# Nanobody variants at the interface with a DUF952 domain-containing protein

The target is a DUF952 domain-containing protein from Sordariomycetidae.

Target sequence: MTSPRPEFIYKITEDEPPSPIPEVYPPSELDQKDGFVHLSTATQIPKTASLFFTQTKKIYLLKLRVSALDPSKIKWDEVPGTNGGCPHLYGVFGRDQVVSVIGVKRGEGEGWEGVLLRECEGWLV

Starting nanobody, numbered sequentially along the chain: QLQLVESGGGLVQAGGSMRLSCAASRNVRGLVVGWHRQAPGKQRELVAKILLSRINYADSVKGRFTISRDNTKNTVYLQMNSLKVEDTAVYYCAATIYDGDETYWGQGTQVTVSS

All structures and binding outcomes described here are computed predictions, and none comes from an experiment.

## CDR1 and position 53 of CDR2

Trial 1 makes the edit S53D in the starting nanobody, the initial template. This CDR2 serine hydrogen-bonds to target D34 and H38. Predicted binding is essentially unchanged, and the template is kept. The aspartate loses both bonds and lies against target D34 and F36, where the added packing may offset repulsion between the two carboxylates.

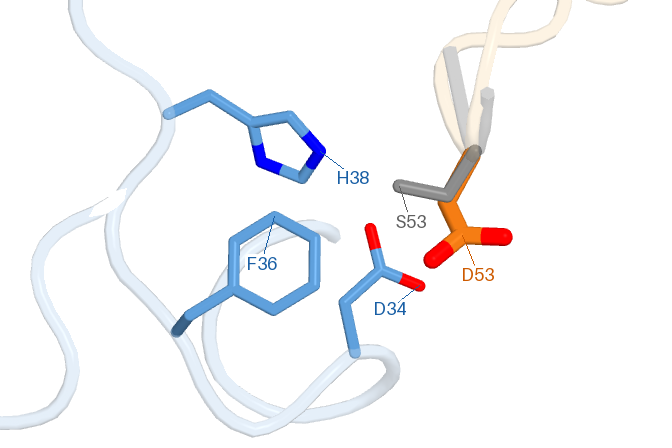
The S53D edit, with the old side chain in gray, the new one in orange, and target D34, F36 and H38 in blue. Here and below, any dashes link polar atoms that lie close in one sampled model; the description keeps to bonds found in a majority of the models.

Trial 2 tests G30V in CDR1, where the glycine only grazes target loop residues E78, V79 and P80. The variant is a poorer predicted binder. It cannot be placed reliably on the target, perhaps because valine needs more room or restricts the backbone.

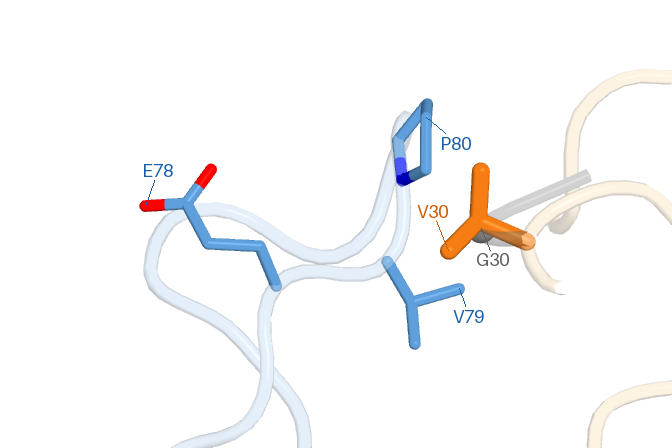
G30V beside target E78, V79 and P80.

Trial 3, G30Y, gives the same lightly contacting position an aromatic ring. Predicted binding is greatly reduced, and G30 stays. Again no dependable complex emerges, but the greater loss with the larger residue is consistent with limited space.

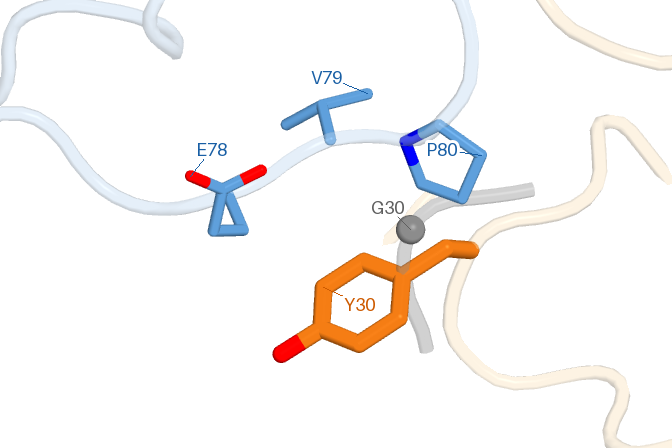
G30Y with target residues E78 to P80.

In trial 4, L31Q replaces a CDR1 leucine that rests on target P80. The variant ranks far worse than the template. Its binding geometry is uncertain, although a polar amide is plausibly a poor substitute for leucine against the nonpolar proline ring.

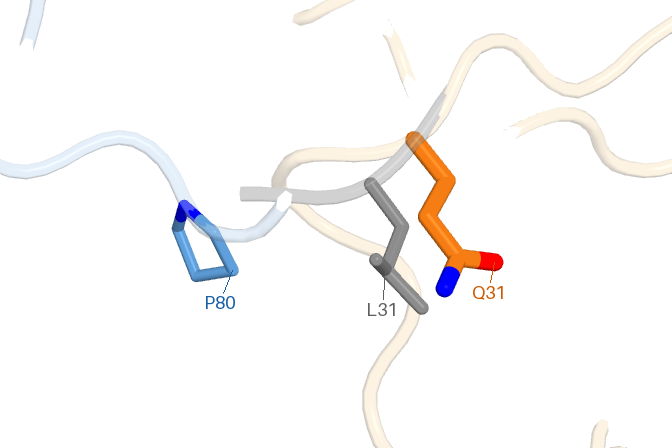
L31Q next to target P80.

Trial 5 returns to the serine that bonds to target D34 and H38, with S53F. By the model, the variant is about as likely to bind as the template, which is retained. The ring contacts target D34, F36 and H88, while binder Y57 loses its backbone hydrogen bond to target Q55. Broader packing may compensate for the missing polar contacts.

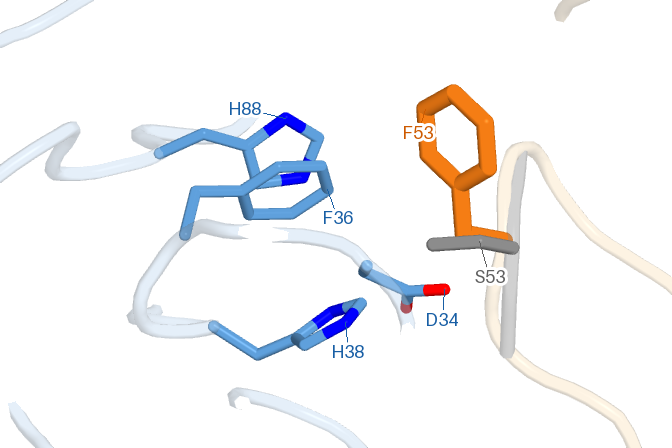
S53F among target D34, F36, H38 and H88.

Trial 6, S53I, exchanges the same hydrogen-bonding serine for an aliphatic residue. Predicted binding is reduced, and the model settles on no clear bound arrangement. Since aspartate and phenylalanine are tolerated, neither size nor loss of the hydroxyl is a sufficient explanation. Isoleucine's branching next to the backbone may fit this loop poorly.

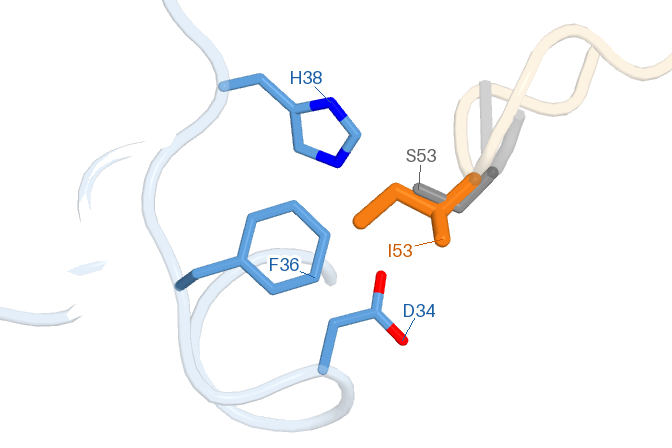
S53I near target D34, F36 and H38.

## CDR3 between a target helix and loop

Trial 7 introduces Y98F. The tyrosine lies against target K47, L51, V79 and T82 and hydrogen-bonds to the T48 side chain and the backbones of Q44 and T48. Its own backbone bonds to that of target P80. The variant is a better predicted binder and becomes the template.

Phenylalanine keeps the packing and extends it to target Q44, without those hydrogen bonds. Binder V32 gains contact with target L51, and binder Y57 loses its backbone bond to target Q55. The site seems mainly to reward the ring, and the hydroxyl's bonds may not repay the cost of removing it from water.

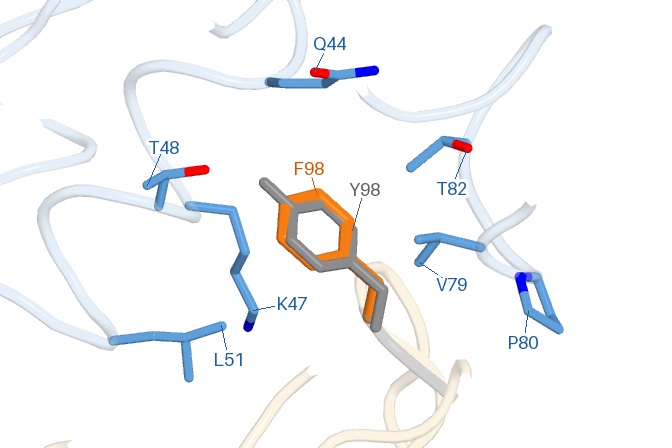
Y98F with target Q44, K47, T48, L51, V79, P80 and T82.

Trial 8 changes the adjacent aspartate, which only brushes target G81, with D99F. By the model, this variant is far less likely to bind, and it is set aside. No trustworthy structure of the complex is available to explain the loss.

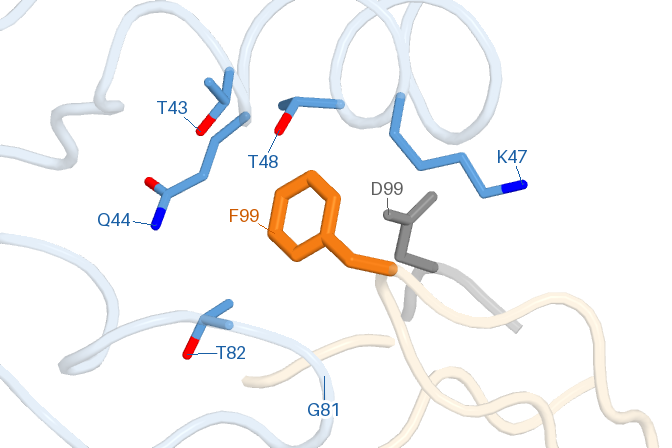
D99F with target T43, Q44, K47, T48, G81 and T82.

## CDR2 around target H38 and F52

Trial 9, L52F, alters a binder leucine that touches target D77 and V79 in the template. Predicted binding is improved, and the edit is carried forward with Y98F. The ring keeps contact with target V79 and exchanges D77 for H38 and H88, suggesting that a flat aromatic surface suits these histidines. Backbone hydrogen bonds also form from binder S53 to target D34 and from binder F98 to target P80, while binder V32 loses its packing against target L51.

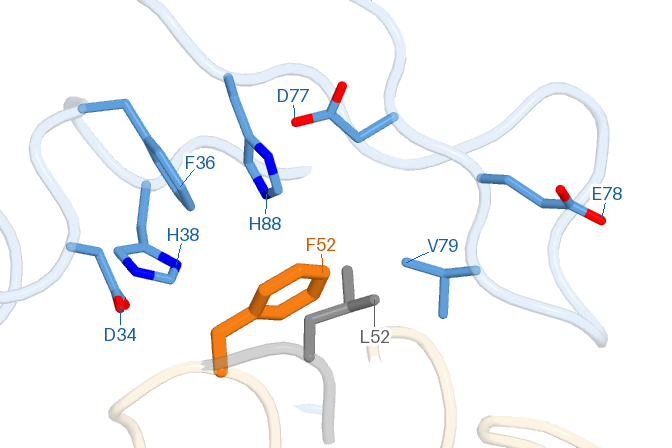
Binder edit L52F with target residues including H38, D77, V79 and H88.

Trial 10 tests R54K at an arginine lying against target L30, H38, T48 and F52. The result is a much poorer predicted binder, so arginine is retained. Lysine keeps these contacts except for T48, and binder S53 now also touches target L30. With charge preserved, the loss probably reflects arginine's longer reach or its flat guanidinium group, which packs well against rings.

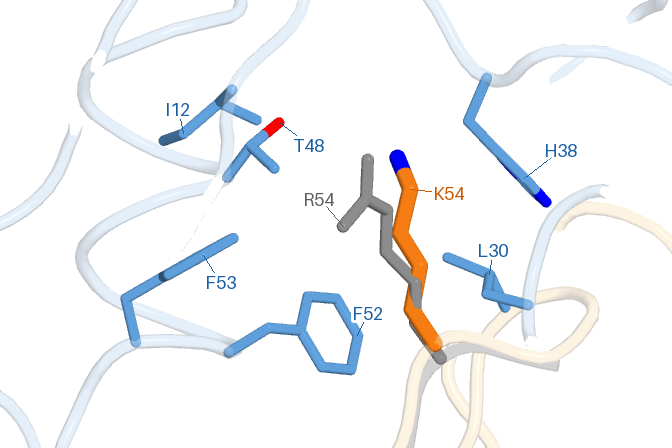
R54K among target I12, L30, H38, T48, F52 and F53.

In trial 11, N56A shortens a residue that hydrogen-bonds to target T54. The variant ranks better and is the new template. Alanine gives up the bond and sits against target F52. A methyl group may be a better neighbour for that ring than a polar amide.

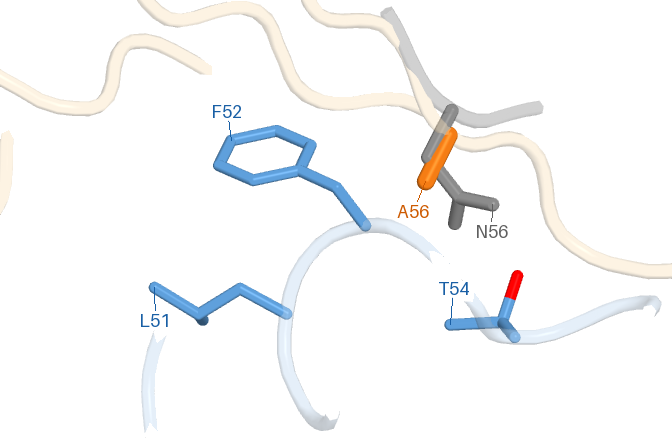
N56A beside target L51, F52 and T54.

Trial 12 makes I50M, where the isoleucine has only marginal contact with target F52. Predicted binding is about the same, and the edit is not kept. Methionine makes equally little contact, which suggests that neither side chain contributes much directly.

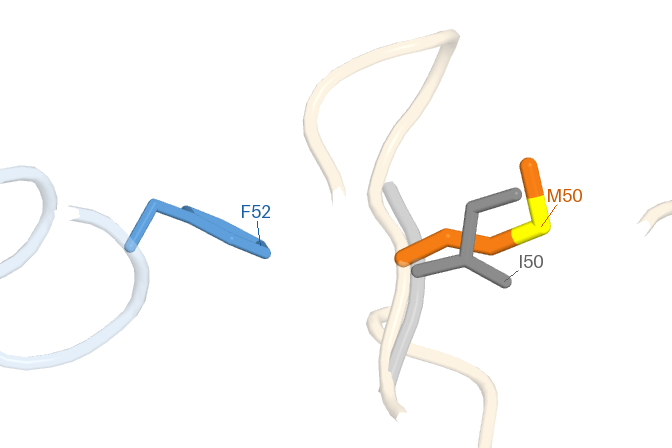
I50M near target F52.

## Contacts around target G81 and L51

Trial 13 introduces I97T in CDR3, at an isoleucine that rests on target P80. By the model, the variant is more likely to bind, and it replaces the template. Threonine preserves the contact, and binder F98 and D99 both gain packing against target G81. The smaller branched side chain may let CDR3 settle closer to the target loop.

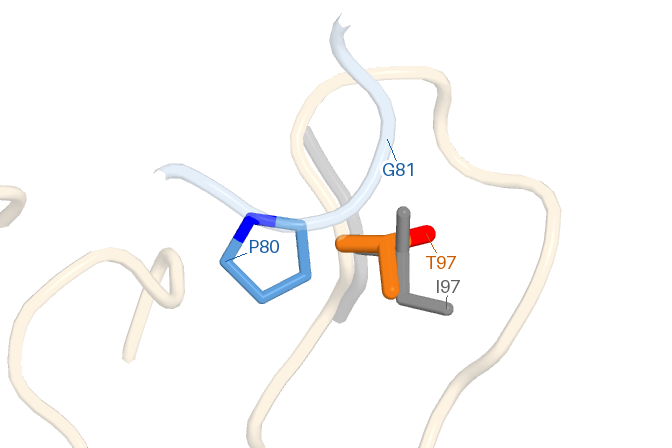
I97T with target P80 and G81.

Trial 14 tests K49V in CDR2. The lysine lies against target L51 and F52 and hydrogen-bonds to the backbone of that leucine. Predicted binding is reduced, so lysine stays. Valine retains only the contact with target F52, and the loss likely reflects its shorter reach and lack of a side-chain donor.

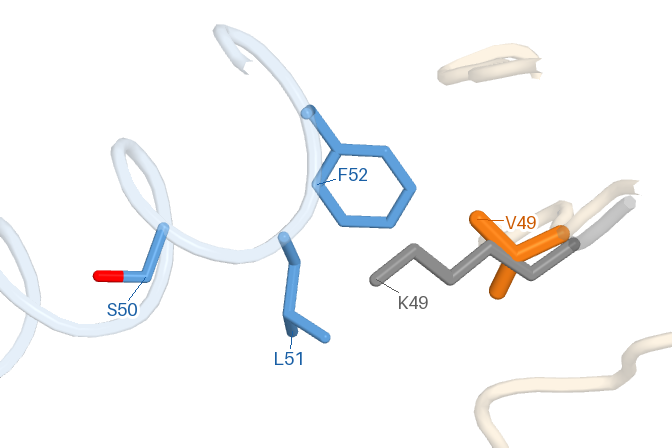
K49V alongside target S50, L51 and F52.

Trial 15, V32I, enlarges a CDR1 valine that just reaches target L51 and F52. The variant ranks about level with the template and is not adopted. Isoleucine makes fuller contact with target L51, apparently with little net benefit.

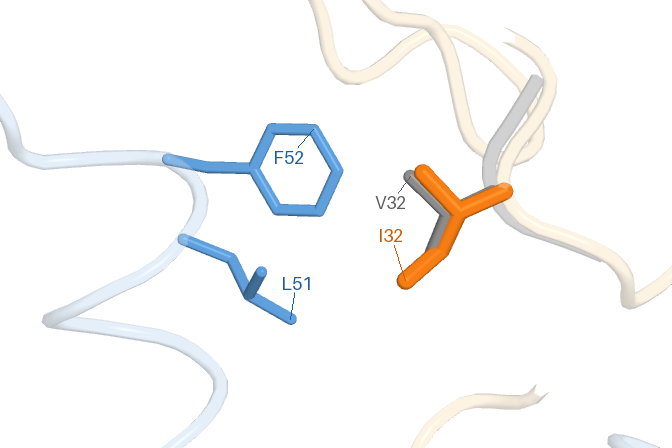
V32I next to target L51 and F52.

Trial 16 makes D99Y, at an aspartate that now sits against target G81. Predicted binding is essentially unchanged, and the template stands. Tyrosine contacts target K47, G81 and T82 and hydrogen-bonds to the T43 backbone, while binder F98 loses contact with target G81. The hydroxyl might explain why tyrosine is tolerated where phenylalanine is not, but the two trials use different templates.

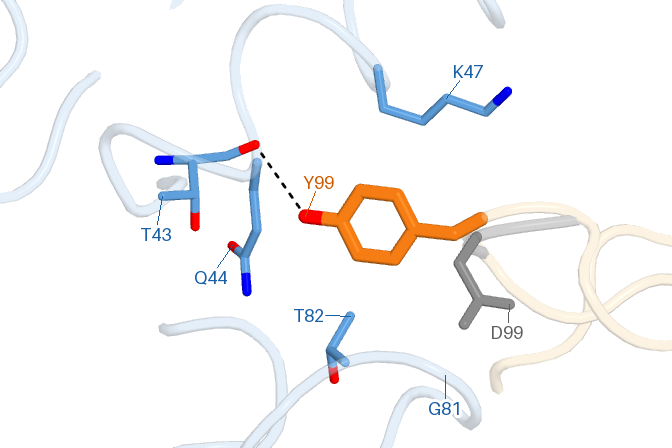
D99Y with target T43, Q44, K47, G81 and T82.

## The interface as a whole

The best design in the series carries L52F/N56A/I97T/Y98F and is a far better predicted binder than the starting nanobody. Its interface is modelled with confidence.

Final sequence: QLQLVESGGGLVQAGGSMRLSCAASRNVRGLVVGWHRQAPGKQRELVAKILFSRIAYADSVKGRFTISRDNTKNTVYLQMNSLKVEDTAVYYCAATTFDGDETYWGQGTQVTVSS

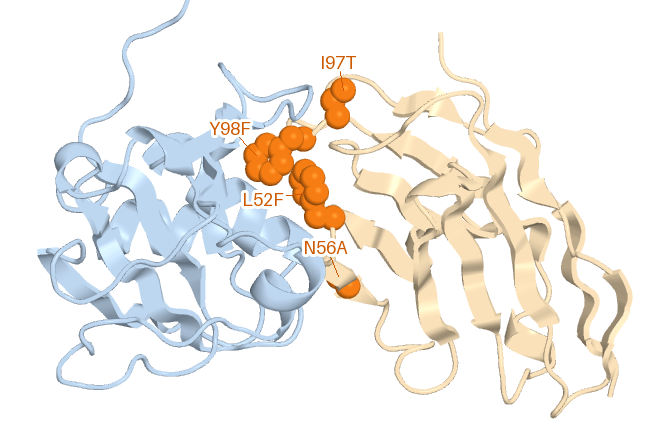
The final complex, with the target in pale blue, the binder in pale orange, and side chains that differ from the start as orange spheres.

The predictions favor phenylalanine at two binder positions: 52, against target F36, H38, V79 and H88, and 98, between the target's Q44, K47 and L51 and its V79–T82 loop. They prefer a small alanine at binder position 56, beside target F52, and threonine at 97, beside target P80.

They also favor keeping the long side chains of binder R54 and K49, which reach target T48 and the target L51 backbone, respectively, and the nonpolar binder L31 on target P80. The modelled interface further includes a salt bridge from binder R29 to target D77, packing of binder L51 on target F52, and hydrogen bonds from binder Y57, D59 and K62 to target Q55, although no trial edits these residues.

The binder substitutions that the predictions disfavor are valine or tyrosine at 30, glutamine at 31, valine at 49, isoleucine at 53, lysine at 54 and phenylalanine at 99. Added contact alone, as with S53F, V32I or D99Y, is not enough to improve predicted binding.